# Reading a Binder Against CopZ, One Mutation at a Time

CopZ is a small bacterial protein that carries copper ions within the cell and hands them to partner proteins. The version here comes from Ornithinibacillus, and the sequence may be one domain of the full protein.

Target sequence: MEQTISLEIKGMHCPNCPAKIERSLTKLDGVSKVEVYYEEENGFVTFDPSKVDVVHIINRISKLGFDATTKVTNQA

The binder is a helical miniprotein of 89 residues.

Starting design: SSMREVVERIFREAYEKYKGQLGSFEGAKRMFKEAFLRALRLYRRPNRVWDHIDRAAREVLGERGYRAASDAMIDAHVDAVLEVMSEDD

The predicted pose of the binder on its target:
């Protein structure tokens, strides 16, 4: 069953940065949807946790030169 | 030579090699990927290398040529980064 996570993404200083992240993540087996928002400095990734985990997703983004962390919900 | 001068020279060399193939996505991608691979192997700085090749591409291809090739450039950068940054691990 697919999950969706929210990420904060730092280091996006050009309008092509969201597209780079989206293309890189869609190459990971198990990632089905990626939304990256330049002005909000965030993104949402939908994935199959039996094929890929959050660490793989964050590491892929790090290889491109960006810094991604999971958003911590403080409304819990 | 500065990083900018070296990376821009790398791009111009790739342009001269592939300029007859830029009418297709695949030809443009081959040009950009060769440039990105060469530059990333020297300067392991994905964002800095992107900026220098982006600047050179805008100058060499002009606005219309750049817009026509920009998807290929993005795809080539992603592929080249993943190839080079994975080679050390």
């Amino acid at each position: 069953m697919e999950q969706t996570i929210s990420l904060e993404i730092k280091g996006m200083h050009c309008p092509n940065c969201p597209a780079k992240i989206e293309r890189s993540l869609t190459k990971l087996d198990g990632v089905s949807k990626v939304e990256v928002y330049y002005e909000e400095e965030n993104g949402f990734v939908t994935f199959d946790p039996s094929k890929v985990d959050v660490v793989h997703i964050i590491n892929r983004i790090s290889k491109l030169g960006f810094d991604a962390t999971t958003k911590v919900t403080n409304q819990a | 030579s500065s990083m900018r001068e070296v990376v821009e020279r790398i791009f111009r060399e790739a342009y001269e090699k592939y300029k007859g193939q830029l009418g297709s996505f695949e030809g443009a991608k081959r040009m950009f990927k060769e440039a990105f691979l060469r530059a990333l192997r020297l300067y392991r700085r994905p964002n800095r290398v992107w900026d220098h090749i982006d600047r050179a591409a805008r100058e060499v291809l002009g606005e219309r040529g750049y817009r026509a090739a920009s998807d290929a450039m993005i795809d080539a950068h992603v592929d080249a980064v993943l190839e080079v940054m994975s080679e050390d691990d």

The site on the target has two parts. One is a helix face running from Asn16 to Lys27, where Lys20, Arg23 and Lys27 supply positive charge around small patches such as Ala19. The other is the end of a second helix, with Arg60, Lys63 and Leu64, leading into a loop with Gly65 and Phe66. The site is therefore largely basic, with modest greasy areas between the charges.

The starting binder meets it with its third and fourth helices. On helix 3, Pro46 packs against the target's Leu64, Asn47 hydrogen-bonds to the backbone of Gly65, and Trp50 lies against Asn16 and Lys20. On helix 4, Ile74 and Val78 cover the middle of the target's helix, Asp71 and Asp79 form salt bridges with Arg23 and Lys27, and His77, Val81 and Leu82 fill in around them. Ser86, just beyond, hydrogen-bonds to Lys63.

All structures and outcomes here are computed, not measured, so read every effect on binding as a prediction from a model. Each step changes the working design, and its mutations are kept only if the result scores higher. The mutations come first in each step, so you can make your own guess before reading on.

## 1. Trp50 to Thr, Val78 to Glu, Asp79 to Glu

Trp50 packs on the target's Asn16 and Lys20. Val78 sits mid-helix against Lys20, Arg23, Ser24 and Lys27, and Asp79 makes a salt bridge with Lys27. The mutations remove the large aromatic ring, put a charge in place of a greasy side chain, and lengthen an acid.

Together they are predicted to be very harmful, and the working design stays as it is. The model finds no placement it trusts for this variant, so there are no new contacts to read. Losing greasy surface at both 50 and 78 is a likely cause, though the three shares can't be separated.

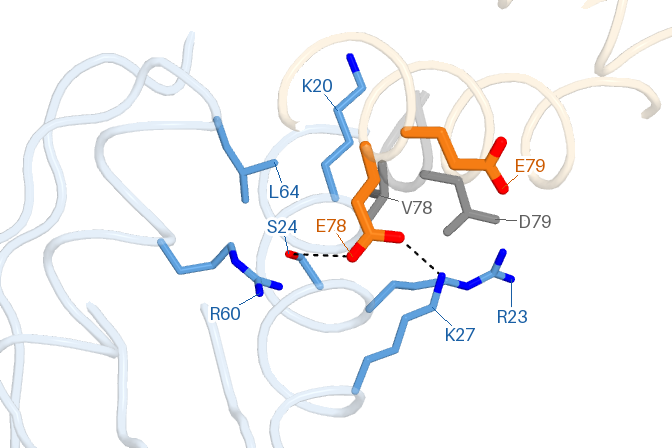
Val78 to Glu and Asp79 to Glu on the binder, old side chains in gray and new ones in orange, with the target's Lys20, Arg23, Ser24, Lys27, Arg60 and Leu64 in blue. The close-ups each come from a single predicted structure, whose polar contacts are dashed; the text follows the consensus of the predictions, so the two can differ.

## 2. Asn47 to Arg, Ile74 to Val, His77 to Tyr

Asn47 hydrogen-bonds to the backbone of the target's Gly65. Ile74 packs on Asn16, Ala19, Lys20 and Arg23, and His77 rests on Lys20.

The trio scores below the working design, which is unchanged. Yet the contacts look healthy: Arg47 keeps the bond to Gly65, Val74 touches the same four residues, and Tyr77 adds Leu64 to its packing and a hydrogen bond to that residue's backbone. One plausible cost is Arg47, which brings positive charge to an already basic site, but the step doesn't isolate it.

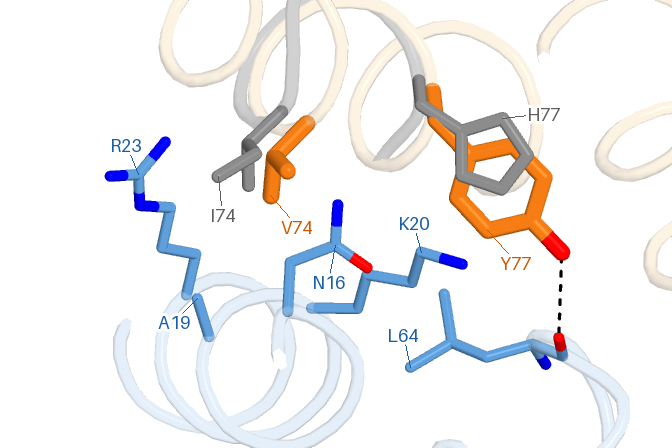
Ile74 to Val and His77 to Tyr on the binder, beside the target's Asn16, Ala19, Lys20, Arg23 and Leu64.

## 3. Val81 to Ile

Val81, toward the end of helix 4, packs on the target's Leu64. This single mutation adds one carbon to a greasy side chain.

Predicted affinity falls, and Val81 stays. Ile81 still packs on Leu64, but two contacts elsewhere disappear: Asn47's hydrogen bond to the Gly65 backbone and Ile74's packing on Asn16. Perhaps the extra bulk shifts the binder slightly, at the expense of its neighbors.

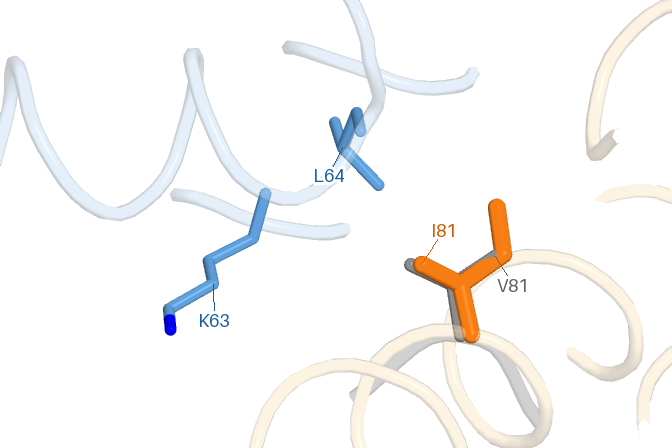
Val81 to Ile on the binder, beside the target's Lys63 and Leu64.

## 4. Ile74 to Met

Ile74 lies at the middle of the interface, against the target's Asn16, Ala19, Lys20 and Arg23. Methionine is also greasy, but longer and unbranched.

The swap is computed to be unfavorable, so isoleucine remains. Met74 touches exactly the same four residues, and the contacts therefore don't explain the loss. Methionine's greater flexibility may play a part.

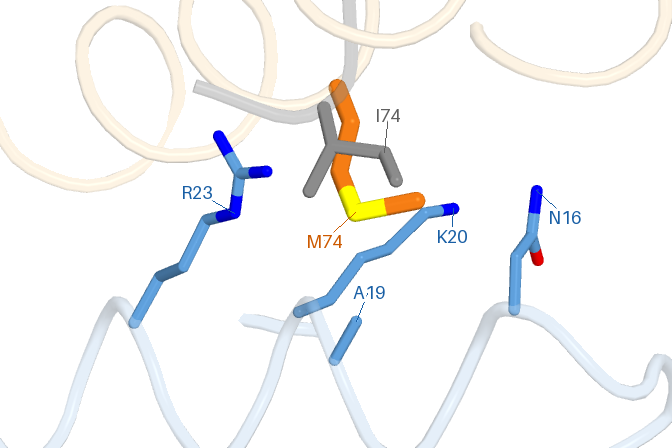
Ile74 to Met on the binder, beside the target's Asn16, Ala19, Lys20 and Arg23.

## 5. Ser70 to Glu, His77 to Phe

Ser70, near the start of helix 4, has no steady contact with the target. His77 packs on the target's Lys20. One mutation introduces a longer, acidic side chain, and the other exchanges a polar ring for a greasy one.

The pair scores above the working design, and both mutations are carried forward. Glu70 now hydrogen-bonds to Asn16, while Phe77 still packs on Lys20; Ile74 gives up its contact with Asn16. An acid suits this basic neighborhood, and a greasy ring can lie along lysine's carbon chain, so either change could be helping. Their shares are unknown.

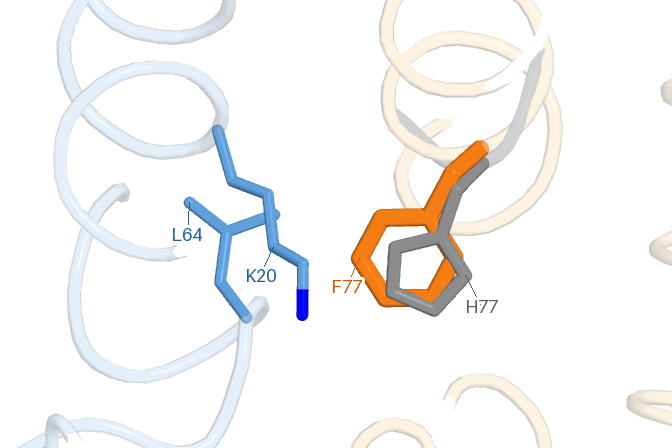
His77 to Phe on the binder, beside the target's Lys20 and Leu64.

## 6. Ile74 to Gln, Ser86 to Asp, Asp89 to Tyr

In the working design, Ile74 packs on the target's Ala19, Lys20 and Arg23. Ser86 now only grazes Lys63, and Asp89, at the very end of the chain, makes a salt bridge with that same lysine.

This combination is expected to hurt badly, and none of it is kept. No reliable placement emerges for the variant. A polar side chain at 74 probably sits poorly in a greasy spot, and losing the acid at 89 removes a charge pair, but the step can't say which matters more.

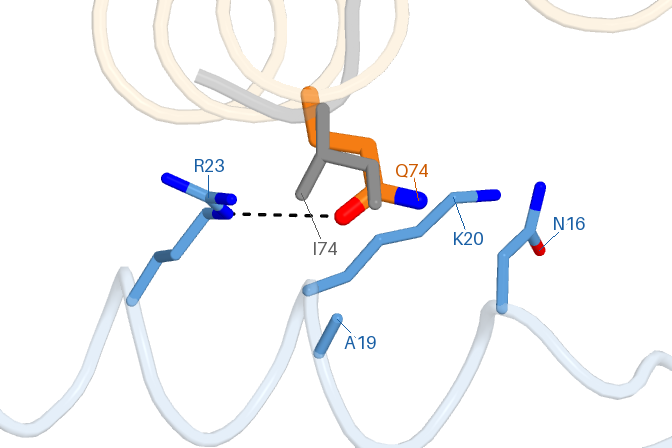
Ile74 to Gln on the binder, beside the target's Asn16, Ala19, Lys20 and Arg23.

## 7. Trp50 to Leu, Tyr66 to Ser

Trp50 spans the target's Asn16 and Lys20. Tyr66, at the start of helix 4, makes only slight contact with Asn16. Both mutations replace an aromatic side chain with a smaller one.

The result scores far below the working design, which keeps both aromatics. Again the model offers no dependable pose. Leucine is greasy but lacks tryptophan's broad surface, a likely weakness given how much of the contact at 50 is packing; the effect of Ser66 remains mixed in.

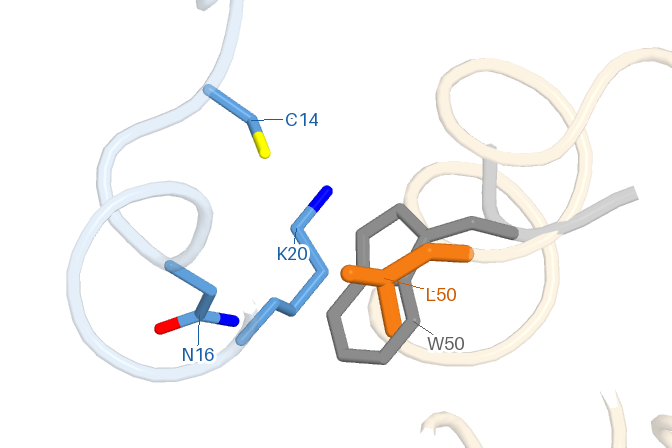
Trp50 to Leu on the binder, beside the target's Cys14, Asn16 and Lys20.

## 8. Val81 to Leu

Val81 is packed on the target's Leu64, as before. Leucine has the same number of carbons as the isoleucine of step 3, with the branch one position further out.

Predicted affinity falls sharply, and valine stays. Leu81 still packs on Leu64, so the listed contacts don't account for so large a drop. A spot with little room for a bigger side chain would fit both this result and step 3.

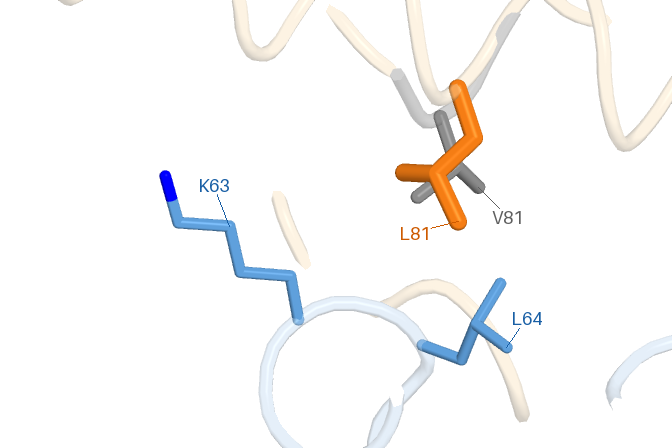
Val81 to Leu on the binder, beside the target's Lys63 and Leu64.

## 9. Asn47 to Tyr, Phe77 to Met

Asn47 hydrogen-bonds to the backbone of the target's Gly65, and Phe77 packs on Lys20. The first mutation brings in a large ring, and the second takes one away.

Together they are predicted to be very harmful, so the working design retains Asn47 and Phe77. The variant has no pose worth interpreting. Tyrosine may be too bulky for position 47, and methionine lacks the flat ring of phenylalanine, but either change could be responsible.

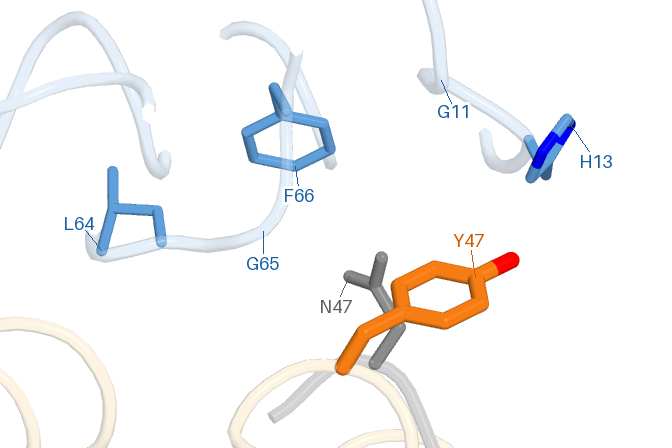
Asn47 to Tyr on the binder, beside the target's Gly11, His13, Leu64, Gly65 and Phe66.

## 10. Asp71 to Glu, Ile74 to Pro, Ser86 to Phe

Asp71 holds the target's Arg23 twice, through a hydrogen bond from its own backbone and a salt bridge from its side chain. Ile74 packs on Ala19, Lys20 and Arg23, and Ser86 grazes Lys63.

The set is computed to be strongly unfavorable and is dropped. No trustworthy arrangement is found. The likeliest culprit is Pro74, because proline disrupts the middle of a helix and this helix carries much of the interface. The other two mutations may still contribute.

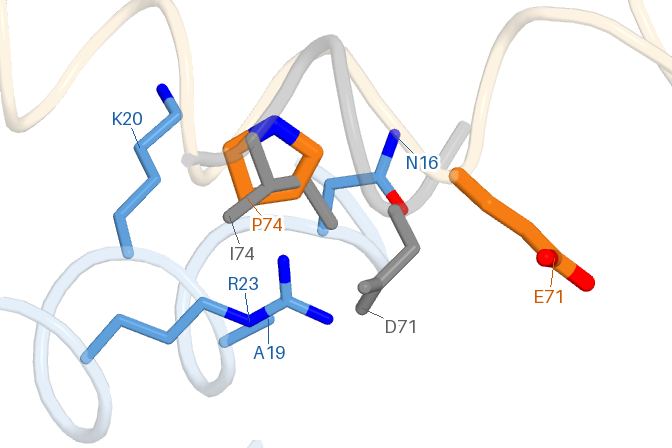
Ile74 to Pro and Asp71 to Glu on the binder, beside the target's Asn16, Ala19, Lys20 and Arg23.

## 11. Asp75 to Asn, Val78 to Gln, Asp89 to Asn

Asp75 makes marginal contact with the target's Arg23 and Lys27. Val78 packs on Lys20, Arg23, Ser24 and Lys27, and Asp89 pairs with Lys63. Two acids become neutral, and a greasy residue becomes polar.

This version scores far below the working design, which carries on unaltered. Its placement isn't dependable enough to give new contacts. Each mutation plausibly weakens the match, since the site is basic and position 78 is a packing position, but no one of them can be singled out.

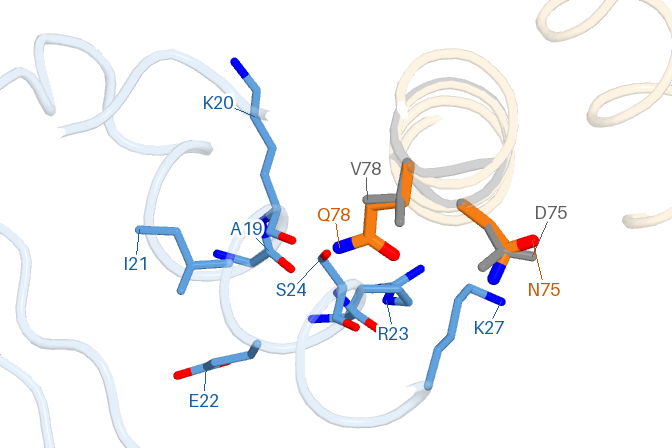
Val78 to Gln and Asp75 to Asn on the binder, laid onto the earlier design's pose, beside the target's Ala19, Lys20, Ile21, Glu22, Arg23, Ser24 and Lys27.

## 12. Asn47 to Gln

Asn47 has one contact, a hydrogen bond to the backbone of the target's Gly65. Glutamine carries the same amide group on a side chain one carbon longer.

This mutation is predicted to be helpful, and Gln47 joins the working design. It exchanges the Gly65 bond for hydrogen bonds to Lys20 and to the backbone of Leu64, and it also packs on Phe66. Nearby, Phe77 gains packing on Leu64. The extra length likely lets the amide serve both parts of the site, and here the gain belongs to one mutation alone.

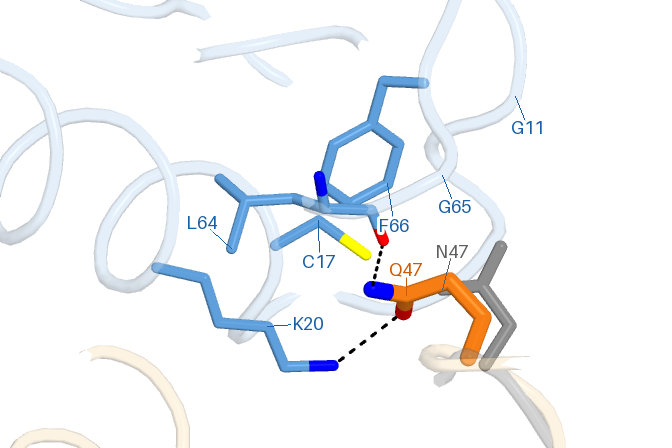
Asn47 to Gln on the binder, beside the target's Gly11, Cys17, Lys20, Leu64, Gly65 and Phe66.

## 13. Ile74 to Ala, Val78 to Leu, Asp89 to Asn

Ile74 packs on the target's Ala19, Lys20 and Arg23, Val78 on Lys20, Arg23, Ser24 and Lys27, and Asp89 is paired with Lys63. One greasy side chain shrinks, another grows, and an acid loses its charge.

The trio is expected to hurt a great deal, and all three original residues stay. The model can't place the variant with confidence. Alanine leaves little surface to pack at 74, which is a reasonable suspect, though not an isolated one.

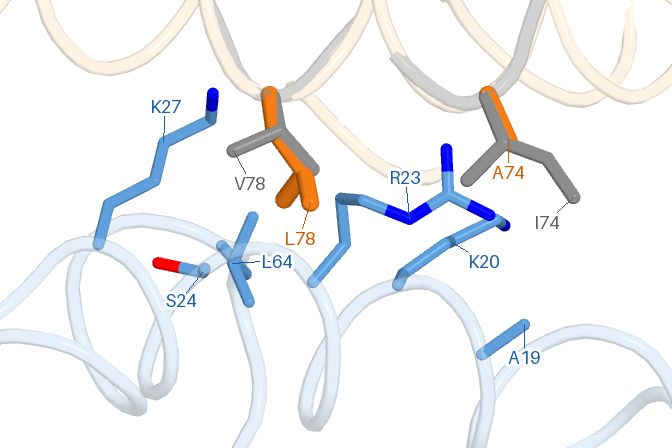
Val78 to Leu and Ile74 to Ala on the binder, laid onto the earlier design's pose, beside the target's Ala19, Lys20, Arg23, Ser24, Lys27 and Leu64.

## 14. Gln47 to Asn, Ala68 to Leu

Gln47 bonds to the target's Lys20 and to the backbone of Leu64, and packs on Phe66. Ala68, on helix 4, has no steady contact with the target. The first mutation restores the starting residue at 47.

Predicted affinity falls, and Gln47 and Ala68 remain. Asn47 returns to the Gly65 backbone and packs on that glycine, but loses Lys20 and Phe66. Leu68 still touches nothing steadily, while Asp75 loses a salt bridge with Lys27. The shorter amide's reduced reach agrees with step 12, although Leu68 may also matter.

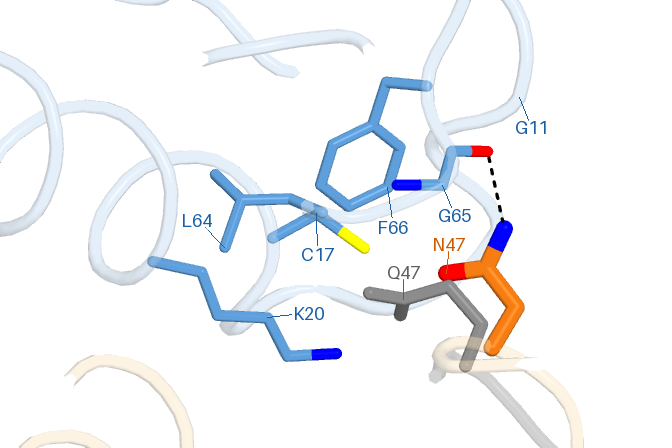
Gln47 to Asn on the binder, beside the target's Gly11, Cys17, Lys20, Leu64, Gly65 and Phe66.

## 15. Gln47 to Asp, Asp71 to Gln, Val81 to Trp

Gln47 links the target's Lys20, Leu64 and Phe66. Asp71 grips Arg23 by backbone and side chain, and Val81 packs on Lys63 and Leu64.

The combination is computed to be strongly unfavorable, and the working design is left alone. Asp47 and Gln71 make no steady contact at all. Trp81 packs on Leu64 and bonds to the backbone of Lys63, and Leu82 gains Lys63, but Pro46 and Phe77 both lose Leu64 and Ile74 loses Arg23. Losing the acid that pairs with Arg23 is one likely cost among several.

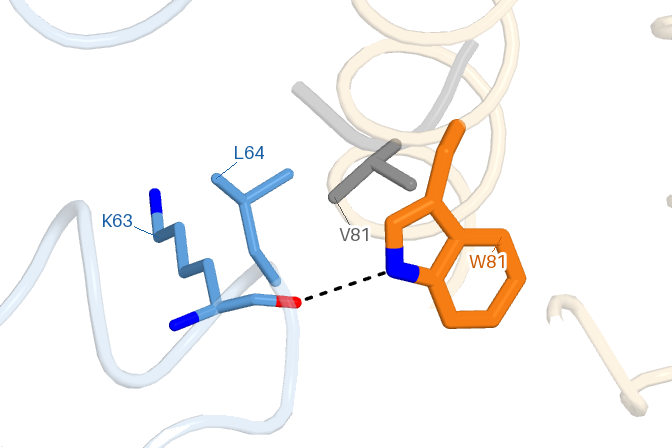
Val81 to Trp on the binder, beside the target's Lys63 and Leu64.

## 16. Gln47 to Phe, Asp71 to Trp

The same two positions, 47 and 71, now receive large aromatic side chains in place of an amide that bonds to the target's Lys20 and the Leu64 backbone, and an acid paired with Arg23.

The pair scores far below the working design and isn't adopted. Phe47 packs on Gly65 and Phe66, and Trp71 on Ala19, so new packing does form. In exchange, the polar links to Lys20, Leu64 and Arg23 vanish, and Trp50, Ile74 and Phe77 each lose a contact. The added greasy surface probably doesn't repay those losses.

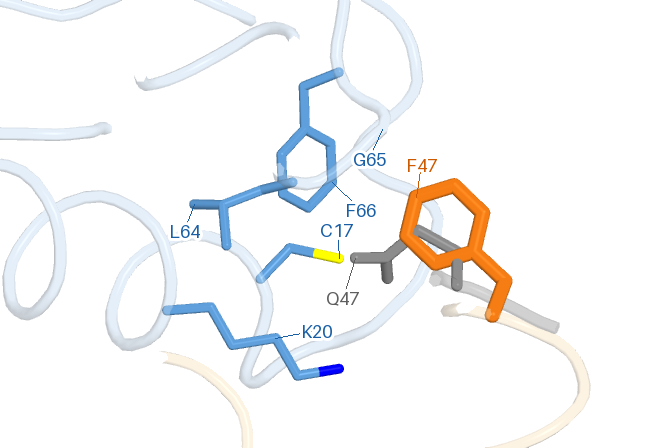
Gln47 to Phe on the binder, beside the target's Cys17, Lys20, Leu64, Gly65 and Phe66.

## 17. Ile74 to Leu, Val78 to Gly, Val81 to Gly

Ile74 packs on the target's Ala19, Lys20 and Arg23, Val78 on Lys20, Arg23, Ser24 and Lys27, and Val81 on Lys63 and Leu64. Two of the three lose their side chains entirely.

As a set they are predicted to be very harmful, and none is kept. Leu74 holds its three contacts, but Gly78 merely brushes Leu64 and Gly81 does little more with Lys63. Gln47, Asp71 and Asp75 each gain some packing, while Trp50 loses Asn16. Glycine offers no side chain to pack and also loosens helices, which likely explains much of the fall.

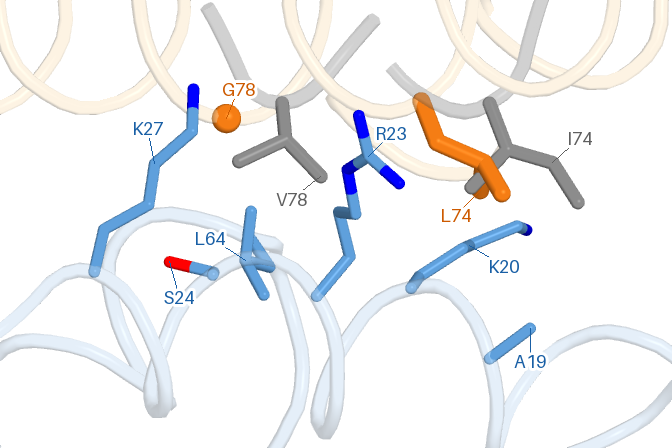
Ile74 to Leu and Val78 to Gly on the binder, beside the target's Ala19, Lys20, Arg23, Ser24, Lys27 and Leu64.

## 18. Asp75 to Tyr, Val81 to Met

Asp75 now makes salt bridges with both Arg23 and Lys27 of the target, and Val81 packs on Lys63 and Leu64. An acid becomes a neutral ring, and a compact side chain becomes a long one.

The outcome is a large predicted loss, so Asp75 and Val81 stay. No firm pose supports a closer reading. Giving up a negative charge between two positive ones is a likely cost, with Met81 as a second candidate.

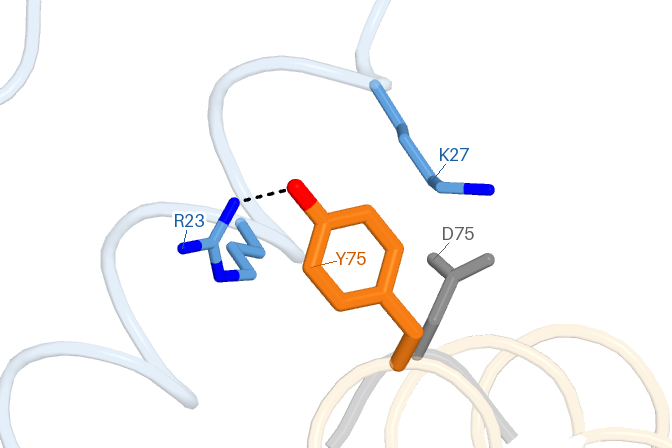
Asp75 to Tyr on the binder, beside the target's Arg23 and Lys27.

## 19. Gly23 to Ser, Phe25 to Tyr, Leu37 to Val

Gly23 lies in a loop, and Phe25 and Leu37 are on helix 2. None of them has a steady contact with the target.

The trio scores above the working design, and all three mutations are carried forward. The new residues don't reach the target either. Elsewhere, Gln47 gains packing on Gly65, while Asp75 loses its salt bridge with Lys27 and keeps the one with Arg23. These small, opposing shifts don't explain the gain; an effect on the binder's own fold is possible but not shown.

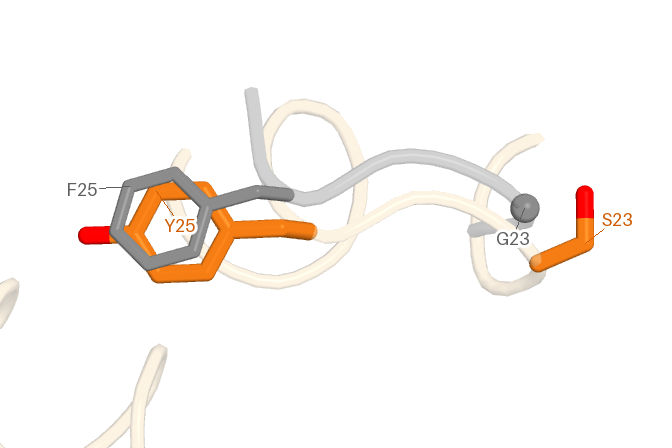
Gly23 to Ser and Phe25 to Tyr on the binder, with no target residue close enough to be drawn.

## The final design

The working design after step 19 is the best of the run. It carries Ser70 to Glu, His77 to Phe, Asn47 to Gln, Gly23 to Ser, Phe25 to Tyr and Leu37 to Val, and it scores far above the starting design.

Final design: SSMREVVERIFREAYEKYKGQLSSYEGAKRMFKEAFVRALRLYRRPQRVWDHIDRAAREVLGERGYRAAEDAMIDAFVDAVLEVMSEDD

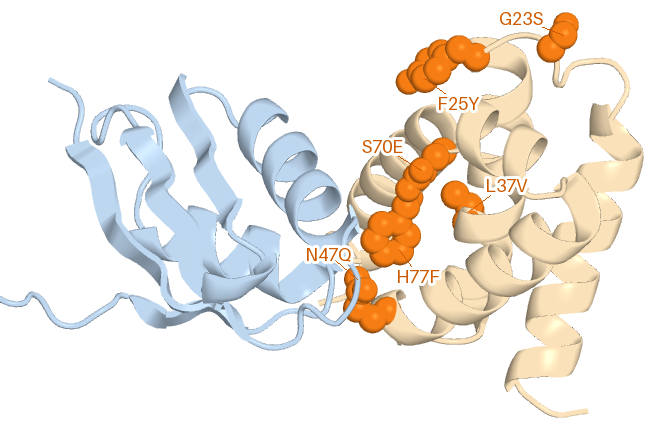
The whole final complex, with the target in pale blue, the binder in pale orange, and the side chains that differ from the start as orange spheres.

## What this target wants from a binder

The predictions favor a greasy strip flanked by acids. Along helix 4, Ile74, Val78 and Val81 form the strip. Position 74 favors isoleucine: methionine alone scores lower, and every other replacement there fell in a losing combination. Position 81 favors valine, since isoleucine and leucine each score lower on their own. At 78, glutamate, glutamine, leucine and glycine all appeared in heavily losing sets, so valine is the safer choice, though never tested singly.

The acids answer the target's basic residues. Asp71 and Asp75 face Arg23, and Asp79 faces Lys27. Every set that altered one of them lost heavily, which is suggestive but not proof for any one position. Glu70 arrived in a winning pair and may help in the same way.

Aromatic side chains suit the area around the target's Lys20: Trp50, whose two replacements both sat in losing sets, and Phe77, whose benefit is entangled with that of Glu70. Position 47 wants a side chain that is polar and long enough to span Lys20 and the Leu64 loop. Glutamine does this, and its gain over asparagine is the clearest single lesson here.

What to avoid follows from the same pattern: polar or helix-breaking residues in the strip, extra bulk at 81, and the loss of acids facing the basic helix. Finally, step 19 is a reminder that residues far from the target can also shift the prediction, even when the contacts don't show why.